Researcher: The target's only tryptophan, the last residue of its chain, lies in the binding site. The protein is small ribosomal subunit protein uS8 from Candidatus Woykebacteria, and the starting design is a 63-residue helical minibinder.

Target: MISDPIADMLTTIKNGYMAKKEVVRVPSSEFKKKLLKKLVDLEYIKSVIVDDSGKKIDIELLYRNSSPGIVRVKRISKPSLRVYVSKKRLPKVSLLSTIILSTPAGLLTAFEARGKGVGGEVICEVW

Starting design: QDEEEEMLEVLEENPIAQRIYRELLELYESRSDSKSAIRRFYRLQRELRDYLRRLVAERRRRQ

Modeller: Every structure here is computed, and each mutation's effect is inferred from those predictions, with nothing measured. The binder's first helix meets that tryptophan, Trp127. Its second lies against the target's Leu95, Phe111 and Arg114, and its third runs from Phe111 past Leu96 to Arg64.

Researcher: The first mutant has aspartate in place of the binder's Glu4, which rests on the target's Trp127, and valine in place of Leu27, which rests on Phe111. Does this disrupt association?

Modeller: Yes, association is predicted to suffer, so the starting sequence remains the working design. Asp4 adds a salt bridge to the target's Arg72, but the shorter Val27 hardly reaches Phe111. Lost hydrophobic contact may outweigh the new charge pair, though neither mutation is isolated.

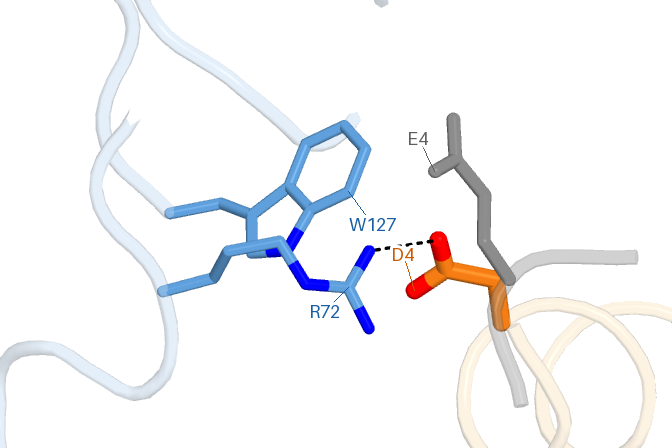
Aspartate in place of Glu4, near Arg72 and Trp127, with the old side chain gray, the new one orange and target residues blue. Throughout, dashed lines are the polar contacts of just the one model drawn; only those that persist from model to model count as bonds in the text.

Researcher: The binder's Leu24 grazes the target's Leu95, and Leu25 sits against it. How do lysine in place of Leu24 and phenylalanine in place of Leu25 affect the favourability of binding?

Modeller: It is essentially unaffected in the prediction. Lys24 hydrogen-bonds to the target backbone at Ser94 and Leu95, and Phe25 meets Val93. Other contacts with Leu95 disappear, so gains and losses may cancel.

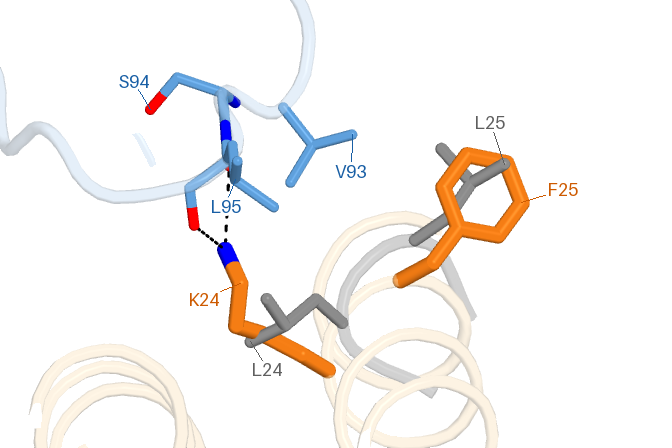
Lysine in place of Leu24 and phenylalanine in place of Leu25, by the target's Val93, Ser94 and Leu95.

Researcher: The binder's Arg31, in a loop, lies against the target's Arg114, two positive charges together. Leucine in place of Arg31: keep or toss?

Modeller: Either, as predicted binding is about the same, so Arg31 stays. Leucine keeps the contact without the like charge, which suggests any repulsion costs little.

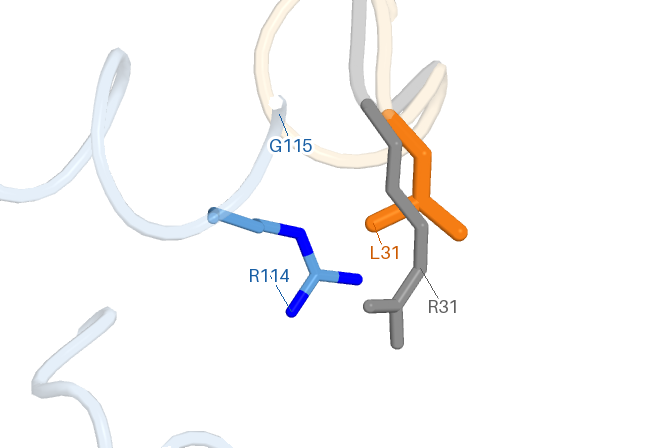
Leucine in place of Arg31, by the target's Arg114 and Gly115.

Researcher: The binder's Tyr28 touches the target's Leu95, Phe111 and Arg114 and hydrogen-bonds to Pro91's backbone. Its Arg49 touches and hydrogen-bonds to Tyr44 and the Leu96 backbone. Is the binder improved by phenylalanine in place of Tyr28 and asparagine in place of Arg49?

Modeller: It appears not; computed binding hardly changes. Phe28 lacks the hydroxyl that bonds to Pro91 but adds contact with Ala110. Asn49 keeps the Leu96 bond and trades Tyr44 for a bond to Trp127. Neither lost bond seems essential in this pairing.

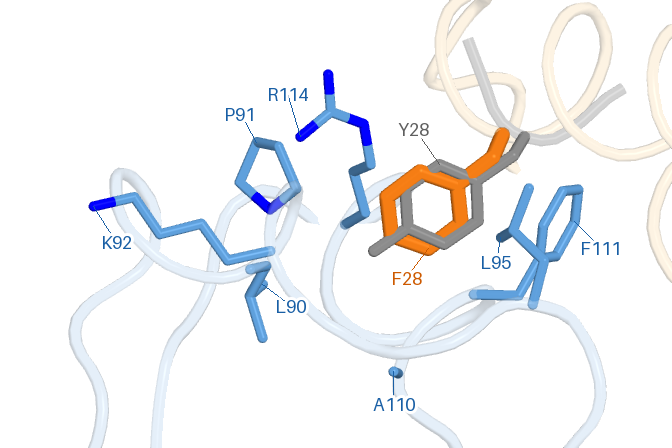
Phenylalanine in place of Tyr28, among target residues including Pro91, Leu95, Ala110, Phe111 and Arg114.

Researcher: Does tryptophan in place of Tyr28, the ring between the target's Pro91, Leu95, Phe111 and Arg114, disrupt association?

Modeller: No, it is predicted to promote association, and this becomes the working design. Trp28 gives up Leu95 and the Pro91 hydrogen bond, but lies against Pro91, Lys92, Ala110, Phe111 and Arg114, with its backbone still bonded to Arg114. The larger ring probably fills this space more fully.

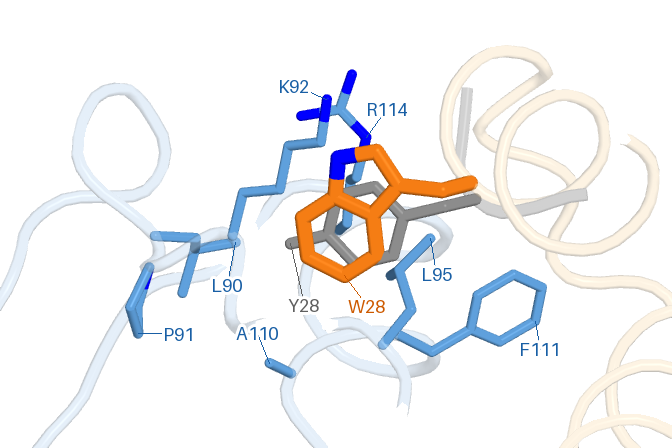
Tryptophan in place of Tyr28, among target residues including Pro91, Lys92, Ala110, Phe111 and Arg114.

Researcher: Near the binder's N terminus, Glu3 just brushes the target's Val71. What does phenylalanine in place of Glu3 do to the favourability of binding?

Modeller: Very little, by the prediction, so it isn't adopted here. The ring finds no lasting contact, although the binder's Glu29 gains a salt bridge to the target's Lys92.

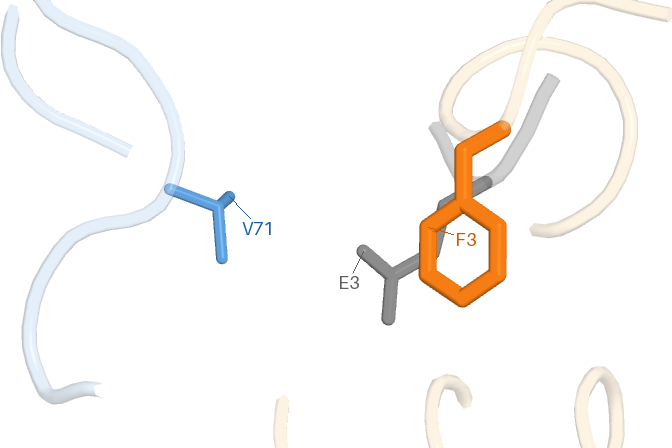
Phenylalanine in place of Glu3, near the target's Val71.

Researcher: In the working design, Leu24 and Leu25 both lean on the target's Leu95. Arginine in place of each: keep or toss?

Modeller: Toss; modelled binding worsens. Arg24 bonds to the target backbone at Ser94 and Leu95, Arg25 has no stable partner, and the binder's Phe41 and Gln45 lose contacts with Leu95. Removing both leucines may leave that hydrophobic side chain poorly covered.

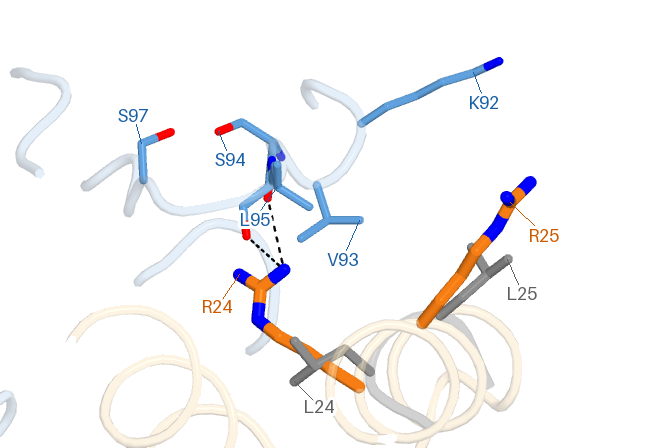
Arginine in place of Leu24 and Leu25, by the target's Lys92, Val93, Ser94, Leu95 and Ser97.

Researcher: The binder's Arg31 touches the target's Arg114, and Arg49 bonds to Tyr44 and Leu96. Does tyrosine in place of both arginines improve the binder?

Modeller: It appears not; predicted binding weakens. Tyr31 hydrogen-bonds to Arg114. Tyr49 touches Val71, Leu96 and Trp127 but makes neither of the old bonds, and the binder's Glu4 and Met7 leave Trp127. The ring may displace them, though Tyr31 could share the blame.

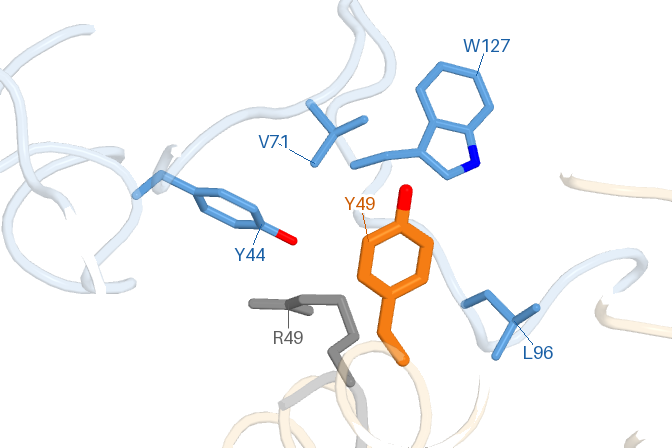
Tyrosine in place of Arg49, by the target's Tyr44, Val71, Leu96 and Trp127.

Researcher: Does arginine in place of Leu25 alone, against the target's Leu95, disrupt association?

Modeller: No, predicted association is about the same, and Leu25 stays. Arg25 only skims the target's Lys92 and Leu95. The double arginine mutant's loss therefore probably comes from Arg24 or the combination.

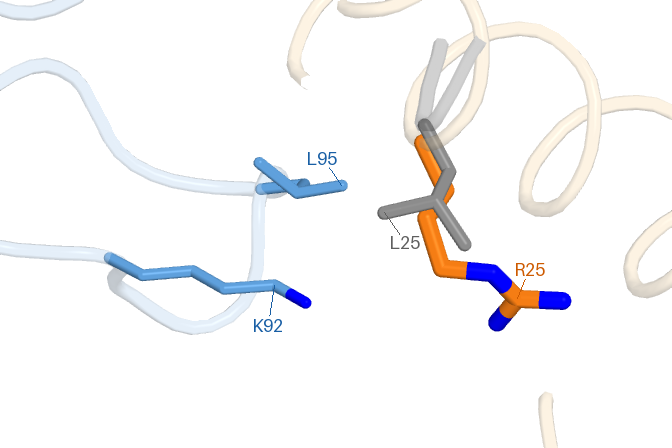
Arginine in place of Leu25, by the target's Lys92 and Leu95.

Researcher: The binder's Leu24 touches the target's Leu95, while Ala37, on the third helix, grazes Phe111. How does favourability respond to methionine in place of Leu24 and aspartate in place of Ala37?

Modeller: It is computed to stay level, so neither is carried forward. Methionine, also hydrophobic, keeps the Leu95 contact. Asp37 remains at the margin of Phe111, where its charge presumably matters little.

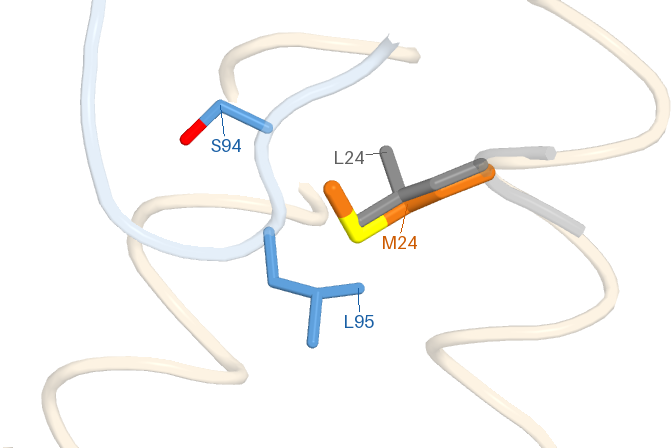
Methionine in place of Leu24, by the target's Ser94 and Leu95.

Researcher: The binder's Gln45 touches the target's Leu95 and Leu96, and hydrogen-bonds to Thr98 and the backbone of Leu95 and Ser97. Asparagine in place of Gln45: keep or toss?

Modeller: Either; expected binding barely moves, and Gln45 stays for now. The shorter amide retains only the Leu95 backbone bond, so the wider network seems dispensable.

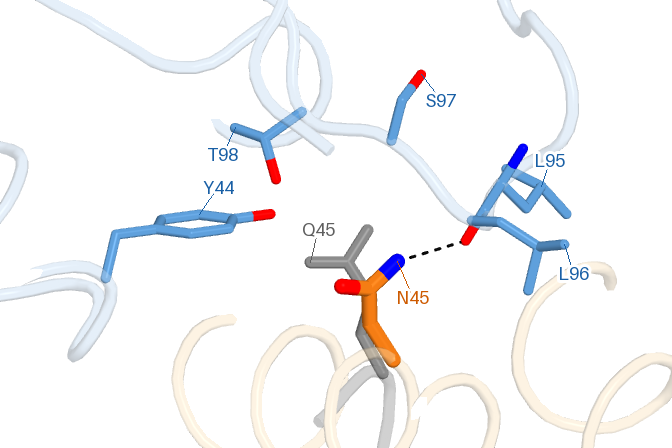
Asparagine in place of Gln45, by the target's Tyr44, Leu95, Leu96, Ser97 and Thr98.

Researcher: The binder's Arg46, within the third helix, forms a salt bridge with the target's Glu43. Is proline in place of Arg46 an improvement?

Modeller: It appears not; predicted binding is far worse. The salt bridge goes, and the binder's Gln45 and Arg49 lose contacts with the target's Leu96. Proline lacks the backbone NH a helix needs, so distortion probably compounds the lost charge pair.

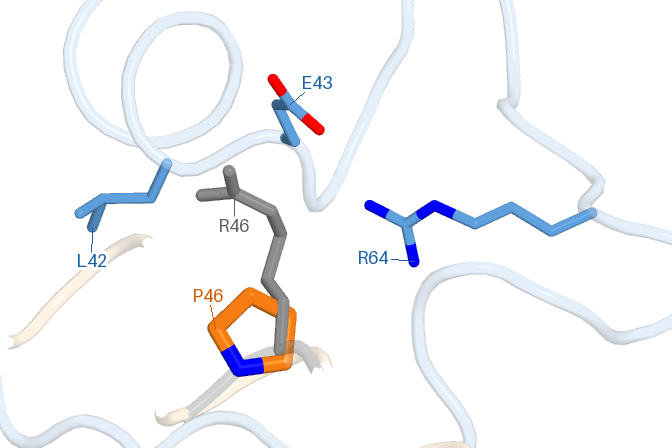
Proline in place of Arg46, by the target's Leu42, Glu43 and Arg64.

Researcher: The binder's Leu27 rests on the target's Phe111, and Arg49 bonds to Tyr44 and Leu96. Do phenylalanine in place of Leu27 and glutamate in place of Arg49 disrupt association?

Modeller: Yes, severely, according to the prediction. The binder has no reliable placement, so there are no contacts to interpret. A bulkier ring might crowd Phe111, and glutamate cannot donate a hydrogen bond to a backbone carbonyl, but either or both could be responsible.

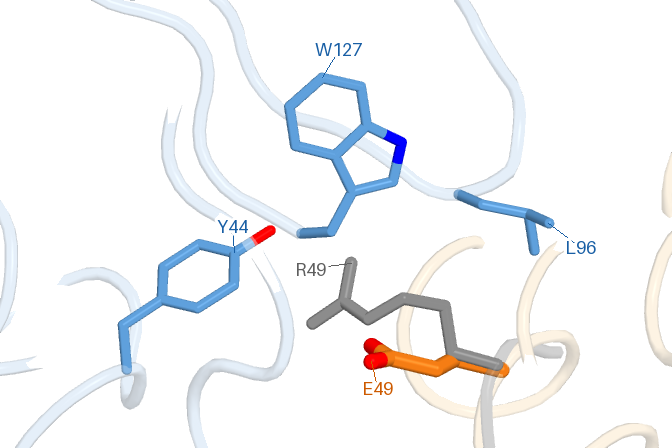
Glutamate in place of Arg49, with the target's Tyr44, Leu96 and Trp127.

Researcher: Back at the loop beside the target's Arg114, how does glutamine in place of Arg31 affect favourability?

Modeller: It is unaffected in the model, and Arg31 stays. Like leucine, glutamine keeps the contact and removes the charge, again suggesting that this repulsion is minor.

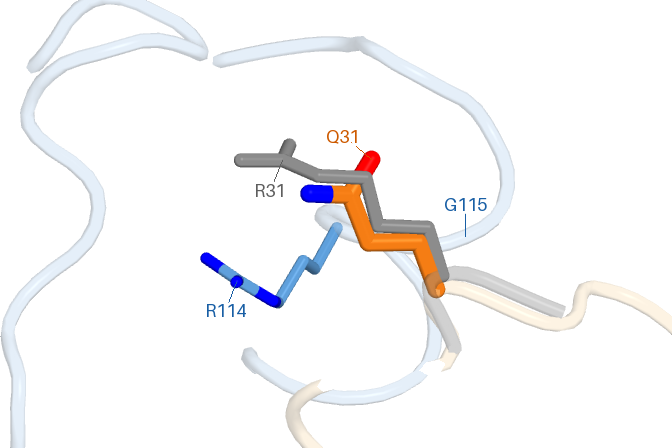
Glutamine in place of Arg31, by the target's Arg114 and Gly115.

Researcher: The binder's Tyr21, on the second helix, also touches the target's Leu95. Histidine in place of Tyr21: keep or toss?

Modeller: Either, with predicted binding much the same, so Tyr21 remains. The smaller ring still reaches Leu95, which may be all this position needs.

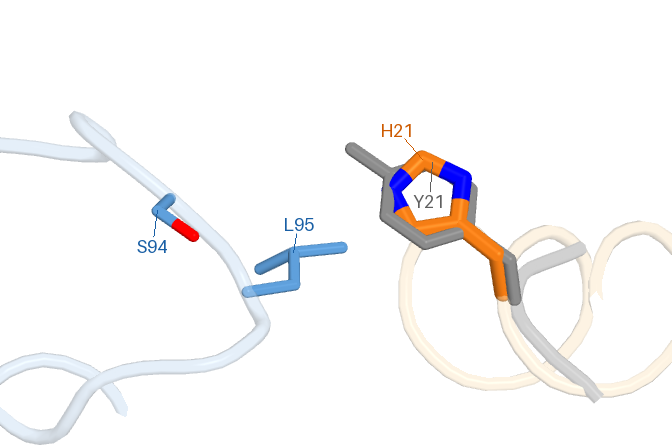
Histidine in place of Tyr21, by the target's Ser94 and Leu95.

Researcher: The binder's Tyr42 touches the target's Leu42 and hydrogen-bonds to Thr109, while Gln45 bonds to Leu95, Ser97 and Thr98. Is the binder improved by histidine in place of Tyr42 with asparagine in place of Gln45?

Modeller: It appears so; predicted binding improves, and both join Trp28 in the working design. His42 keeps tyrosine's contacts and adds the target's Glu112, while Asn45 bonds to the Leu95 backbone. Asparagine alone is neutral, so the gain likely comes from histidine or the pairing. A compact polar ring may suit the neighbourhood of Thr109 and Glu112.

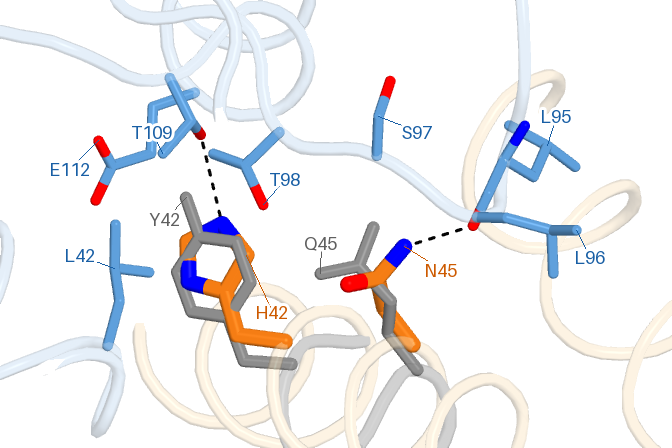
Histidine in place of Tyr42 and asparagine in place of Gln45, by target residues including Leu42, Leu95, Thr109 and Glu112.

Researcher: The binder's Arg54, late in the third helix, scarcely meets the target's Asn65. Does lysine in place of Arg54 disrupt association?

Modeller: No, predicted association is unaffected, and Arg54 stays. Lysine makes no persistent contact, and there seems little to lose here.

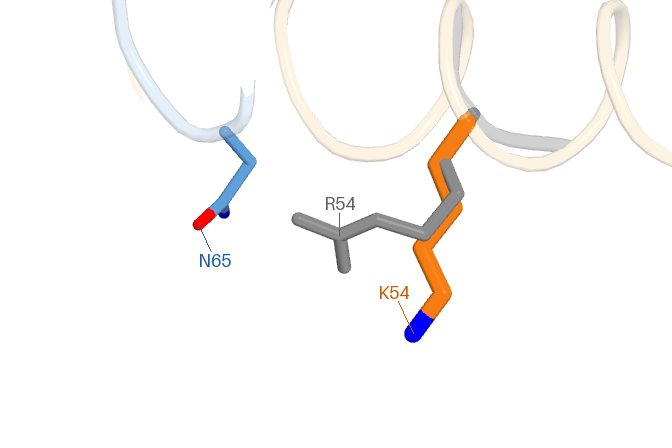
Lysine in place of Arg54, near the target's Asn65.

Researcher: Its neighbour Arg53 bonds to the backbone of the target's Pro68 and lies against Val71. How does glycine in place of Arg53 affect favourability?

Modeller: It goes down in the prediction, so Arg53 is retained. Glycine loses both contacts and only grazes the target's Ser67. Its flexibility may also loosen the helix.

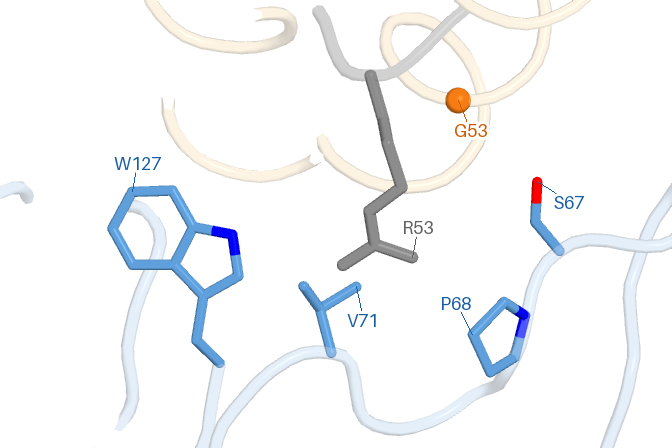
Glycine in place of Arg53, by the target's Ser67, Pro68, Val71 and Trp127.

Researcher: Glu3 still brushes the target's Val71, now in a binder carrying His42 and Asn45. Phenylalanine in place of Glu3: keep or toss?

Modeller: Keep; predicted binding improves, and Phe3 enters the working design. It still has no lasting target contact, and the binder's Trp28 loses touch with Pro91 and Lys92, so the contacts don't explain the gain. The same mutation is neutral in the earlier background, so I wouldn't generalise from it.

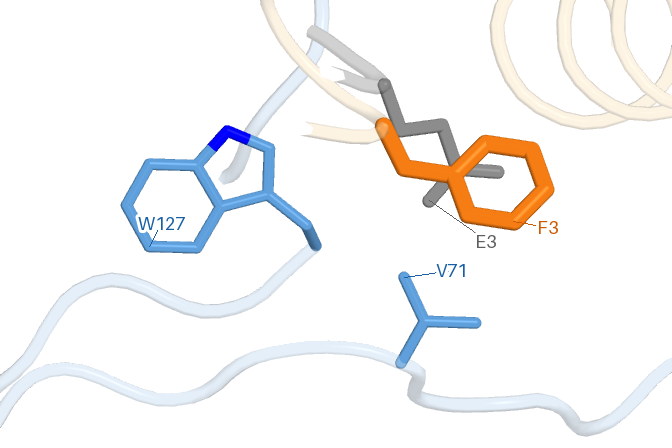
Phenylalanine in place of Glu3, near the target's Val71 and Trp127.

Researcher: Which design is best overall?

Modeller: That one, with Phe3, Trp28, His42 and Asn45. It is predicted to bind far better than the start, with a confidently modelled interface.

Final design: QDFEEEMLEVLEENPIAQRIYRELLELWESRSDSKSAIRRFHRLNRELRDYLRRLVAERRRRQ

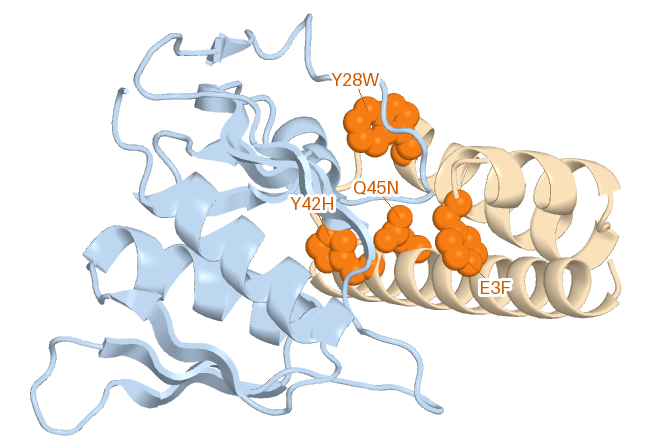
The final complex, with the target pale blue, the binder pale orange and the side chains that differ from the start as orange spheres.

Researcher: What does this target want from a binder?

Modeller: The predictions favour hydrophobic cover for three target residues: Phe111, met by the binder's Leu27, Trp28, Ile38 and Phe41; Leu95, met by Tyr21, Leu24, Leu25 and Phe41; and Leu96, met by Met7, Leu8, Leu48 and Leu52. The clearest single gain is a large aromatic at binder position 28, against the target's Ala110, Phe111 and Arg114.

Along the third helix they favour polar side chains: histidine at 42 by the target's Thr109 and Glu112, paired with a short amide at 45 for the loop backbone. Arg46 pairs with the target's Glu43, a hydrogen-bond donor at 49 reaches the Leu96 backbone, and Arg53 reaches Pro68 and Val71. Binder positions 21, 25, 31 and 54 tolerate some substitution, while the benefit of Phe3 depends on its background.

They argue against proline at 46, glycine at 53, and arginine at both 24 and 25. Valine or phenylalanine at 27 and tyrosine or glutamate at 49 also call for caution, though each appears only alongside another mutation.